Designing a minibinder against an Enterococcus methyltransferase domain-containing protein

Target sequence: MSDYLNELEVFWDEFAEEYEVIQQESIFPIAEELRDFLLEENILPCQSFLDLAGGSGRYLPSLQKYAAHYDLVDLSREMLKIAKAKADANVRLIKQTQEAFLATNKQRYDVAFSAMNPALQTKEELLAFCQLSRGWCLLLRVVKDEDLLFSPYEESNPDLLLNERYKDFLSARNLSYRTKRFSYTSRETVSREFFQDYFADDFSTEALAEITQKTFGDENERVNQQFLDFELIYFQVPKAYNENGF

Starting binder: DEFVEKLAEELENLSDSERAILIRKRLRSMSSRDRRIFREIYRMLEENGFASPGVRMAIFLFIEQRYR

The two are predicted to dock like this:
């Protein structure tokens, strides 16, 4: 295992419990809404389901009863220990790095799923993921994470663009895909003073005064709205790919 | 750690909503080498009572985008 992969495993082994608390207190019902969508699309129920880089099993409680066999792959023993507490008898927990799993796995799944997986970066990695499926491939990522009052003055987050790279790769291969967006919003009041302090080191005094006035006018407070979008890319693997491989 | 101490000072007199917004900014600015202090950041947030639902969501999204 490379030094990077060793560090990643150690990080997750040491942070798994805190991460689980953070995840359970999420106010956005993405797992439940994904379940309902997959049932509506007749993608679930299925015989075999892969949860690649599935971590502590965020999607297990919502999805596992709709697969006859559910395999969850993760590199962290402590993450898998948490996932085991959520898992019914039909779930198999597999401790492997993604690279090792992609290189050695011979099973093709009816549904291959990966959520928020930054380790699927290259065209080659995406194609290897497609080869794990004989039916559906599902890729779920956050694609929008913005604050109404602050984001106009901030740099873009390139991590939000990975789904667009996946779409480019699929289009280049003439693979038809569909998308589904799950959108969430929250609203909180923020002060003029906080906005000024937030940007104080990023702008000159003159530029800060200009954007503060543009944003708040004469008000000392304004409602900020957070926008959070998840996007599911979903597509079927053509029979020709299954017979000839990727 | 100096980064964690400075962050705690920045958060002290903010509302829960303002803390969540600032945490998103500070996490985005972190380099890969700074990721090793991430557990210290979360523990500081818990110890000071700063880990509101909004702050936890900001941490969750950062981890999901950067560490998987």
């Amino acid at each position: 295992m490379s030094d990077y992969l060793n560090e990643l495993e150690v990080f997750w082994d040491e942070f798994a419990e805190e991460y689980e608390v953070i995840q359970q207190e999420s106010i956005f019902p993405i797992a439940e809404e994904l379940r309902d969508f997959l049932l509506e699309e007749n993608i679930l129920p299925c015989q075999s389901f892969l949860d690649l880089a599935g971590g502590s099993g965020r999607y297990l409680p919502s999805l596992q009863k709709y697969a006859a066999h559910y395999d969850l792959v993760d590199l962290s023993r402590e993450m898998l220990k948490i996932a085991k507490a959520k898992a019914d008898a039909n779930v198999r927990l597999i401790k492997q790095t993604q690279e090792a799993f992609l290189a050695t796995n011979k099973q093709r799944y009816d549904v291959a799923f990966s959520a928020m997986n930054p380790a699927l970066q290259t065209k080659e990695e995406l194609l290897a993921f497609c080869q794990l499926s004989r039916g559906w491939c599902l890729l779920l990522r956050v694609v929008k994470d913005e604050d109404l009052l602050f984001s106009p003055y901030e740099e873009s987050n390139p991590d939000l663009l990975l789904n667009e790279r996946y779409k480019d790769f699929l289009s280049a291969r003439n693979l038809s895909y569909r998308t589904k967006r799950f959108s969430y919003t929250s609203r909180e009041t923020v002060s003029r003073e906080f906005f000024q302090d937030y940007f104080a080191d990023d702008f000159s005094t003159e530029a800060l005064a200009e954007i503060t006035q543009k944003t708040f006018g004469d008000e000392n407070e304004r409602v900020n709205q957070q926008f959070l979008d998840f996007e599911l890319i979903y597509f079927q693997v053509p029979k020709a790919y299954n017979e000839n491989g990727f | 750690d100096e980064f964690v101490e400075k962050l705690a000072e920045e958060l002290e007199n903010l509302s829960d909503s303002e803390r969540a917004i600032l945490i998103r900014k500070r996490l985005r600015s972190m380099s890969s080498r700074d990721r090793r202090i991430f557990r210290e950041i979360y523990r500081m947030l818990e110890e000071n009572g700063f880990a509101s639902p909004g702050v936890r969501m900001a941490i969750f999204l950062f981890i999901e985008q950067r560490y998987r």

Every structure and binding outcome described here was predicted by computation, and none was measured.

1. R35F was a probable improvement in predicted binding over the starting design. In the binder's third helix, the arginine had only grazed target F11, whereas the phenylalanine settled against target Y4, E7, L8 and F11. A nonpolar ring plausibly suited this largely aromatic and aliphatic patch better than a charged group did. This variant became the parent, the design on which further substitutions were made.

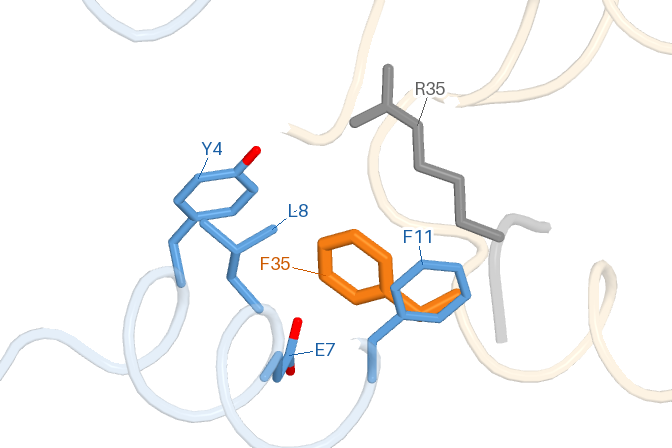
R35F beside target Y4, E7, L8 and F11, with the old side chain gray, the new one orange and target residues blue. Only one of the repeated predictions is pictured each time, with dashes for its possible hydrogen bonds; only those that persist from model to model count as bonds in the text.

2. F35R with R56A greatly weakened predicted binding, and the variant could not be placed reliably on the target. The first substitution gave up the new ring, and the second removed a fourth-helix arginine that lay against target I22 and formed a salt bridge with target E25. Both losses may have mattered, and the parent was kept.

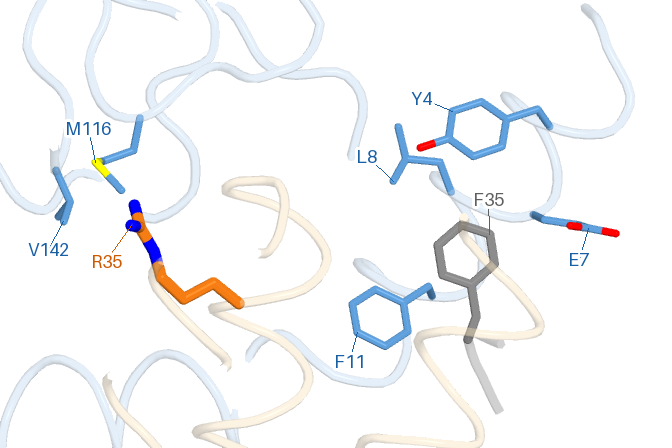
F35R, overlaid on the parent's pose, near target Y4, E7, L8 and F11.

3. With I21V, the binder was predicted to bind about as strongly as the parent. Valine at this second-helix position still met target F150, F194 and Y198, so that aromatic cluster apparently tolerated a slightly smaller branched side chain. The parent kept I21.

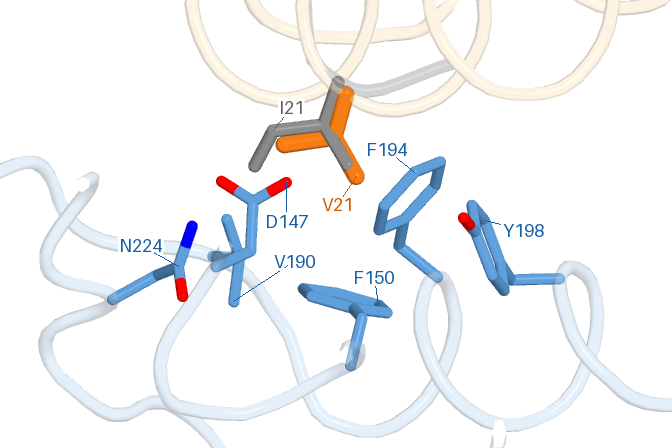
I21V among target F150, F194 and Y198.

4. F60Y was a probable wash in the predictions. Either ring, projecting from the fourth helix, contacted target Y19, I22, Q23 and R58. The tyrosine added a hydrogen bond to target R58, while binder Q65 lost one to target R141. The substitution was not carried forward.

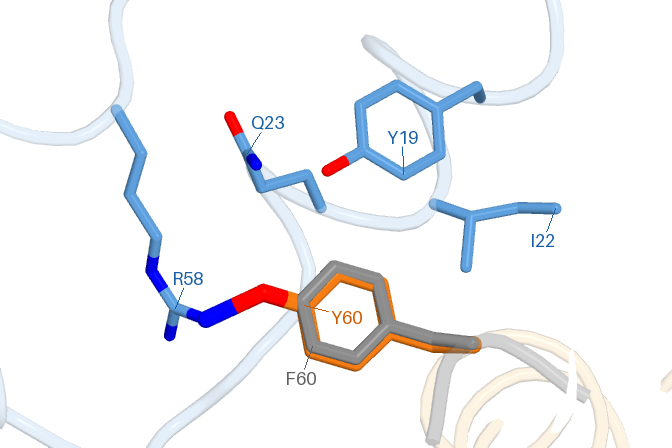
F60Y beside target Y19, I22, Q23 and R58.

5. E18Q with Q65D sharply weakened modelled binding. Binder E18, in the second helix, had touched target V190 and F194 and hydrogen-bonded to both the backbone and side chain of target S191; glutamine kept only the F194 contact. In the fourth helix, D65 turned a hydrogen bond with target R141 into a salt bridge, but left target M116 and brought negative charge close to target D159. Lost hydrogen bonds, repulsion or both could explain the result, and neither substitution was kept.

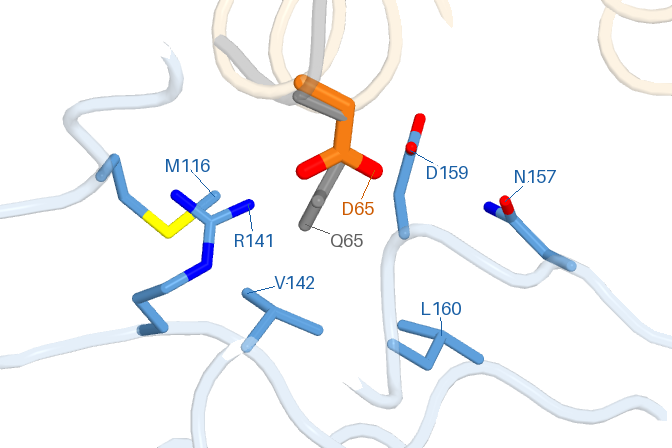
Q65D near target M116, R141 and D159.

6. The binder carrying E18F and R24L was predicted to bind far more weakly than the parent. Phenylalanine touched target F194 but could not reproduce the hydrogen bonds to target S191. Leucine, also in the second helix, made no lasting contact where arginine had formed salt bridges with target D145 and D147. Both substitutions removed polar anchors, so the cost could not be assigned to either alone. The parent stood.

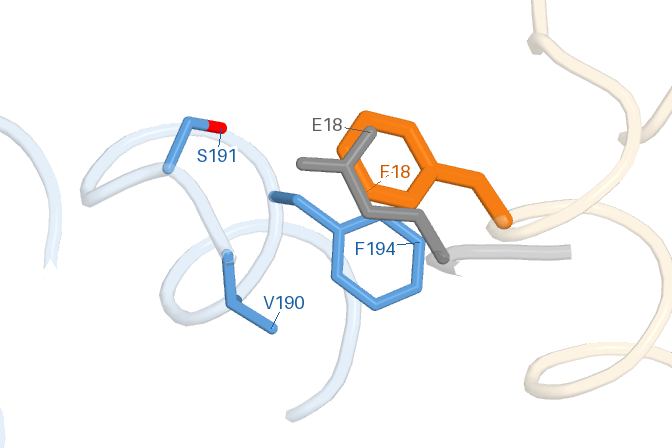
E18F beside target V190, S191 and F194.

7. R56K with Y67P was a probable impairment of predicted binding. Lysine preserved the salt bridge to target E25 but no longer touched target I22. In the binder's C-terminal loop, Y67 had rested on target F11 and W12 and made a backbone hydrogen bond to W12, whereas proline contacted only target Y4. Proline lacks an aromatic ring and restricts the backbone, making it a plausible cause, though it was not tested alone. Both substitutions were dropped.

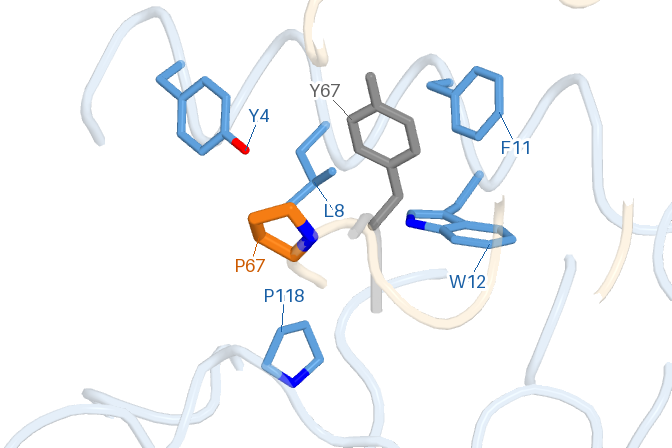
Y67P near target Y4, F11 and W12.

8. R56F had essentially no effect on computed binding. The ring lay against target I22 and E25, as arginine had, but could form no salt bridge. This suggested that packing could stand in for the charge pair at this position. The parent retained R56.

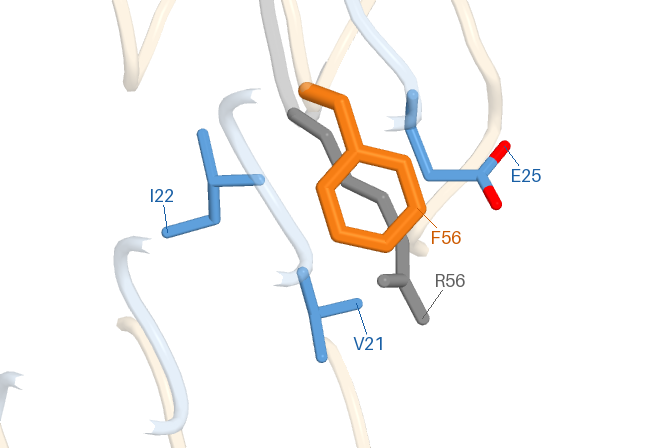
R56F beside target V21, I22 and E25.

9. With E64D and Q65N, the binder was expected to bind about as strongly as the parent. Each substitution shortened a fourth-helix side chain while preserving its functional group. D64 kept the hydrogen bond to target Y19 and the contact with target M116, and N65 still hydrogen-bonded to target R141, though it withdrew from M116 and D159. Neither was adopted.

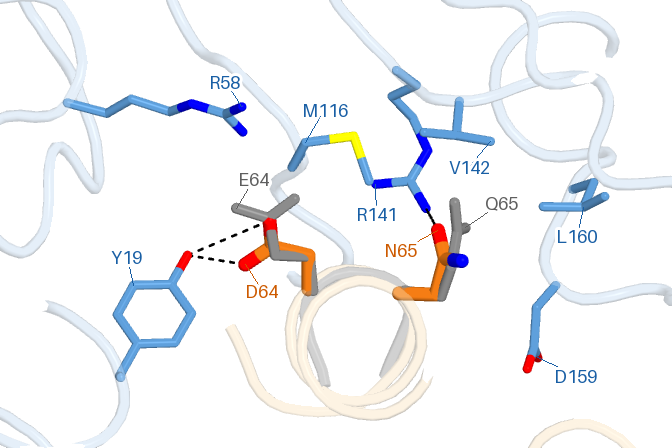
E64D and Q65N near target Y19, M116, R141 and D159.

10. E64N was a probable wash for predicted binding. Asparagine no longer packed against target Y19, but still hydrogen-bonded to it and touched target M116. A negative charge at binder position 64 therefore seemed unnecessary in this parent, which stayed unchanged.

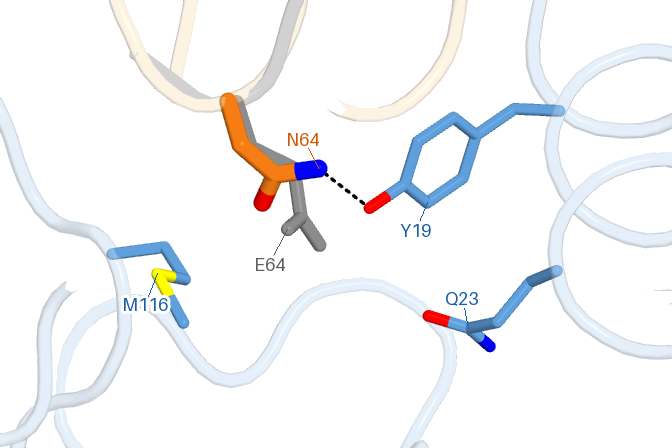
E64N beside target Y19, Q23 and M116.

11. F60E with Y67F improved predicted binding. Glutamate gave up the ring's contact with target Y19, stayed against target I22 and Q23, and formed a salt bridge with target R58. F67 preserved the packing on target F11 and W12 and the backbone hydrogen bond, so those contacts did not need the tyrosine hydroxyl. The new charge pair was an attractive explanation, but neither substitution was tested alone. Both were carried forward, alongside F35, in the new parent.

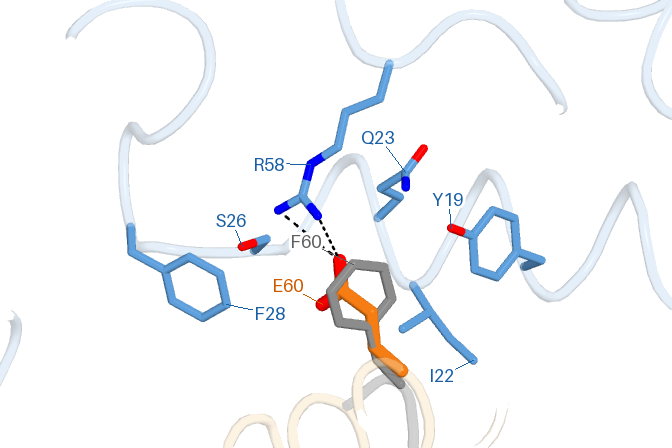
F60E among target Y19, I22, Q23 and R58.

12. The I21M binder was predicted to bind more weakly than this parent. Methionine kept target F150 and F194 but traded Y198 for D147, and binder E18 lost its contact with target V190. Since valine had been tolerated, a compact, branched side chain probably fitted the aromatic cluster better than a long, flexible one. I21 stayed.

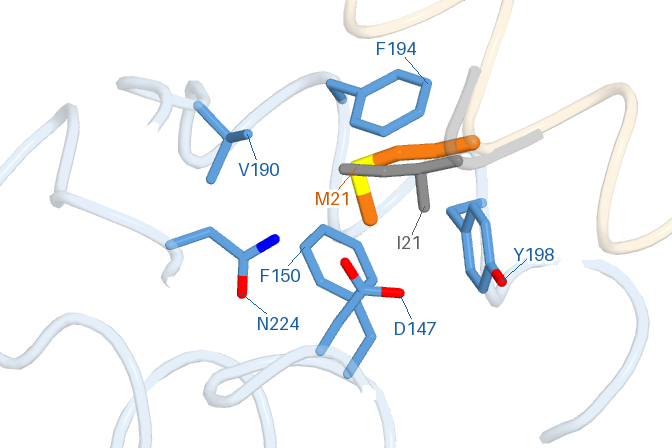
I21M near target D147, F150, F194 and Y198.

13. K25E was a probable impairment, and a large one, with no dependable binding arrangement predicted. In the parent's second helix, lysine had lain along target Y198, hydrogen-bonded to its backbone and formed a salt bridge with target D202. Reversing the charge presumably removed both polar interactions and repelled D202. The parent kept K25.

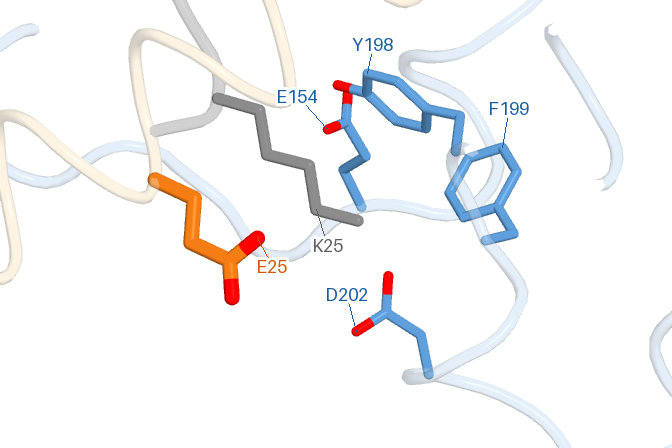
K25E, overlaid on the parent's pose, near target E154, Y198 and D202.

14. R56Y with Q65N left modelled binding about where it was. Tyrosine exchanged the salt bridge to target E25 for packing against that residue, while still touching target I22. Asparagine lost target M116, stayed beside target D159 and gained a hydrogen bond to target R141. Both positions again seemed accommodating, and the parent was retained.

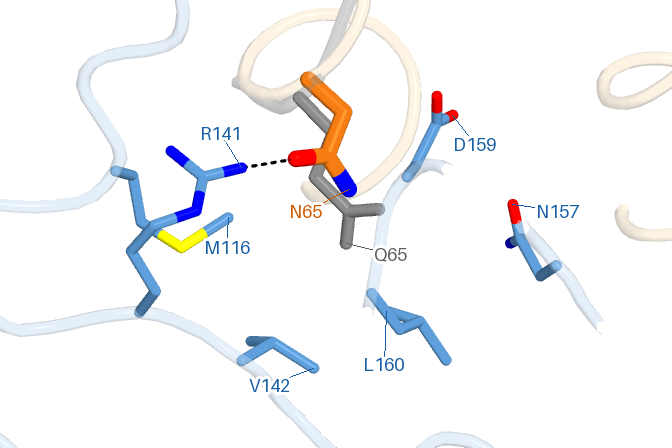
Q65N near target M116, R141 and D159.

15. With Y42L, the binder was expected to bind more weakly than the parent. The third-helix tyrosine had spanned target F15, E18 and I22, whereas leucine reached only F15. The smaller side chain probably could not cover this stretch of target helix, and Y42 was kept.

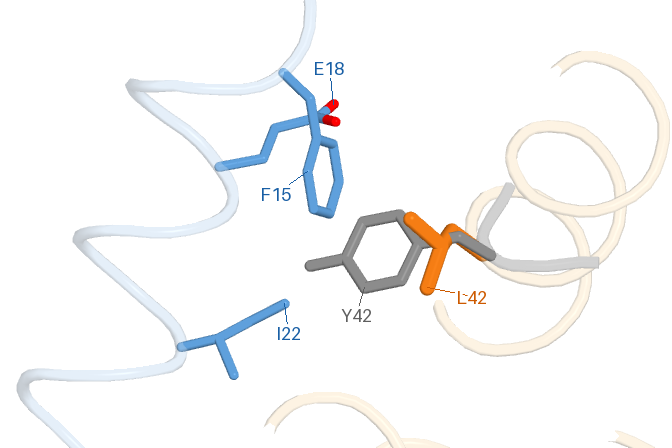
Y42L beside target F15, E18 and I22.

16. L22I was a probable impairment of computed binding. Isoleucine in the second helix kept target F194 and added Y198, and binder R24 gained polar contacts with target E188 and Q226. However, binder E18 lost target V190 and its hydrogen bonds to target S191. Branching nearer the backbone may have shifted the helix, costing an anchor worth more than the new contacts. The parent kept L22.

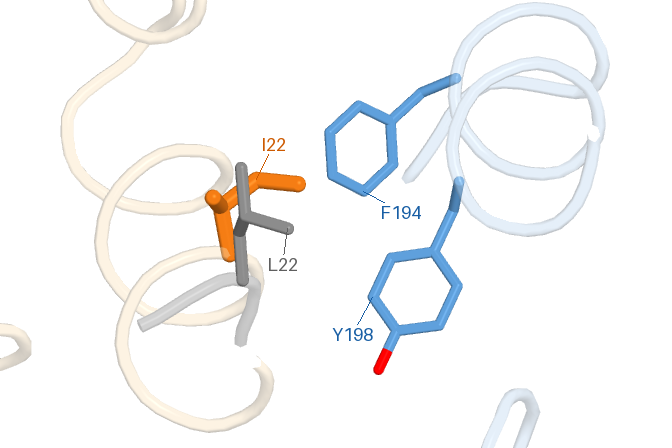
L22I beside target F194 and Y198.

17. R56E had no appreciable effect on predicted binding. Glutamate still touched target I22, but replaced the salt bridge to target E25 with a close approach of like charges. The contacts did not explain why this went unpenalized, although it agreed with the earlier signs that positive charge here was dispensable. The substitution was not adopted.

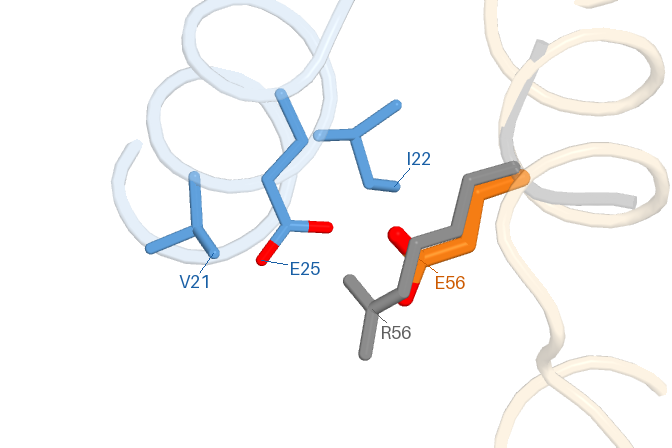
R56E beside target V21, I22 and E25.

The best design overall came from trial 11 and carried R35F, F60E and Y67F. It was predicted to bind far better than the starting design, with a confidently modelled interface.

Final binder: DEFVEKLAEELENLSDSERAILIRKRLRSMSSRDFRIFREIYRMLEENGFASPGVRMAIELFIEQRFR

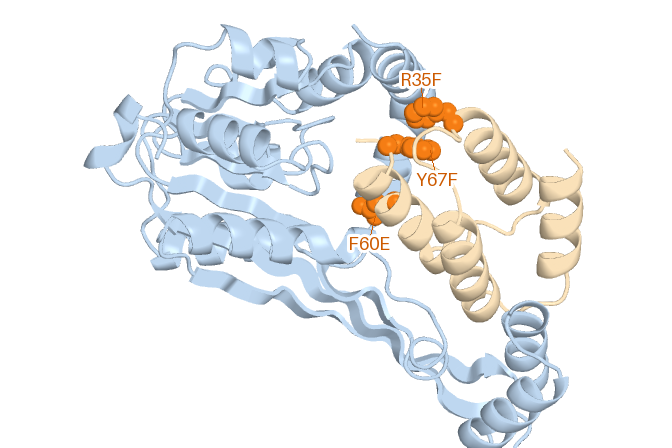
The final complex, with the target pale blue, the binder pale orange and the side chains changed by R35F, F60E and Y67F as orange spheres.

The predictions favored a binder that covered the target's N-terminal helical region with aromatic rings: F35 against target Y4, L8 and F11, Y42 across target F15, E18 and I22, and phenylalanine or tyrosine at binder position 67 against target F11 and W12. They also favored binder E60 opposite target R58, at least in company with F67.

Along the binder's second helix, the preferred side chains were isoleucine or valine at 21 and leucine at 22, facing the aromatic cluster around target F194. Polar anchors flanked them: binder E18 to target S191, binder K25 to target Y198 and D202, and possibly binder R24 to target D147. Every variant seen to lose the S191 hydrogen bonds fared worse, although each changed other contacts too.

Other binder positions allowed more freedom. Position 56 accepted arginine, aromatic rings or glutamate, all touching target I22, while 64 and 65 accepted shorter polar side chains that could still hydrogen-bond. The predictions argued against a negative charge at 25, methionine at 21, isoleucine at 22 and leucine at 42. On the less certain evidence of paired substitutions, they also discouraged replacing E18 or R24, and placing alanine at 56, aspartate at 65 or proline at 67.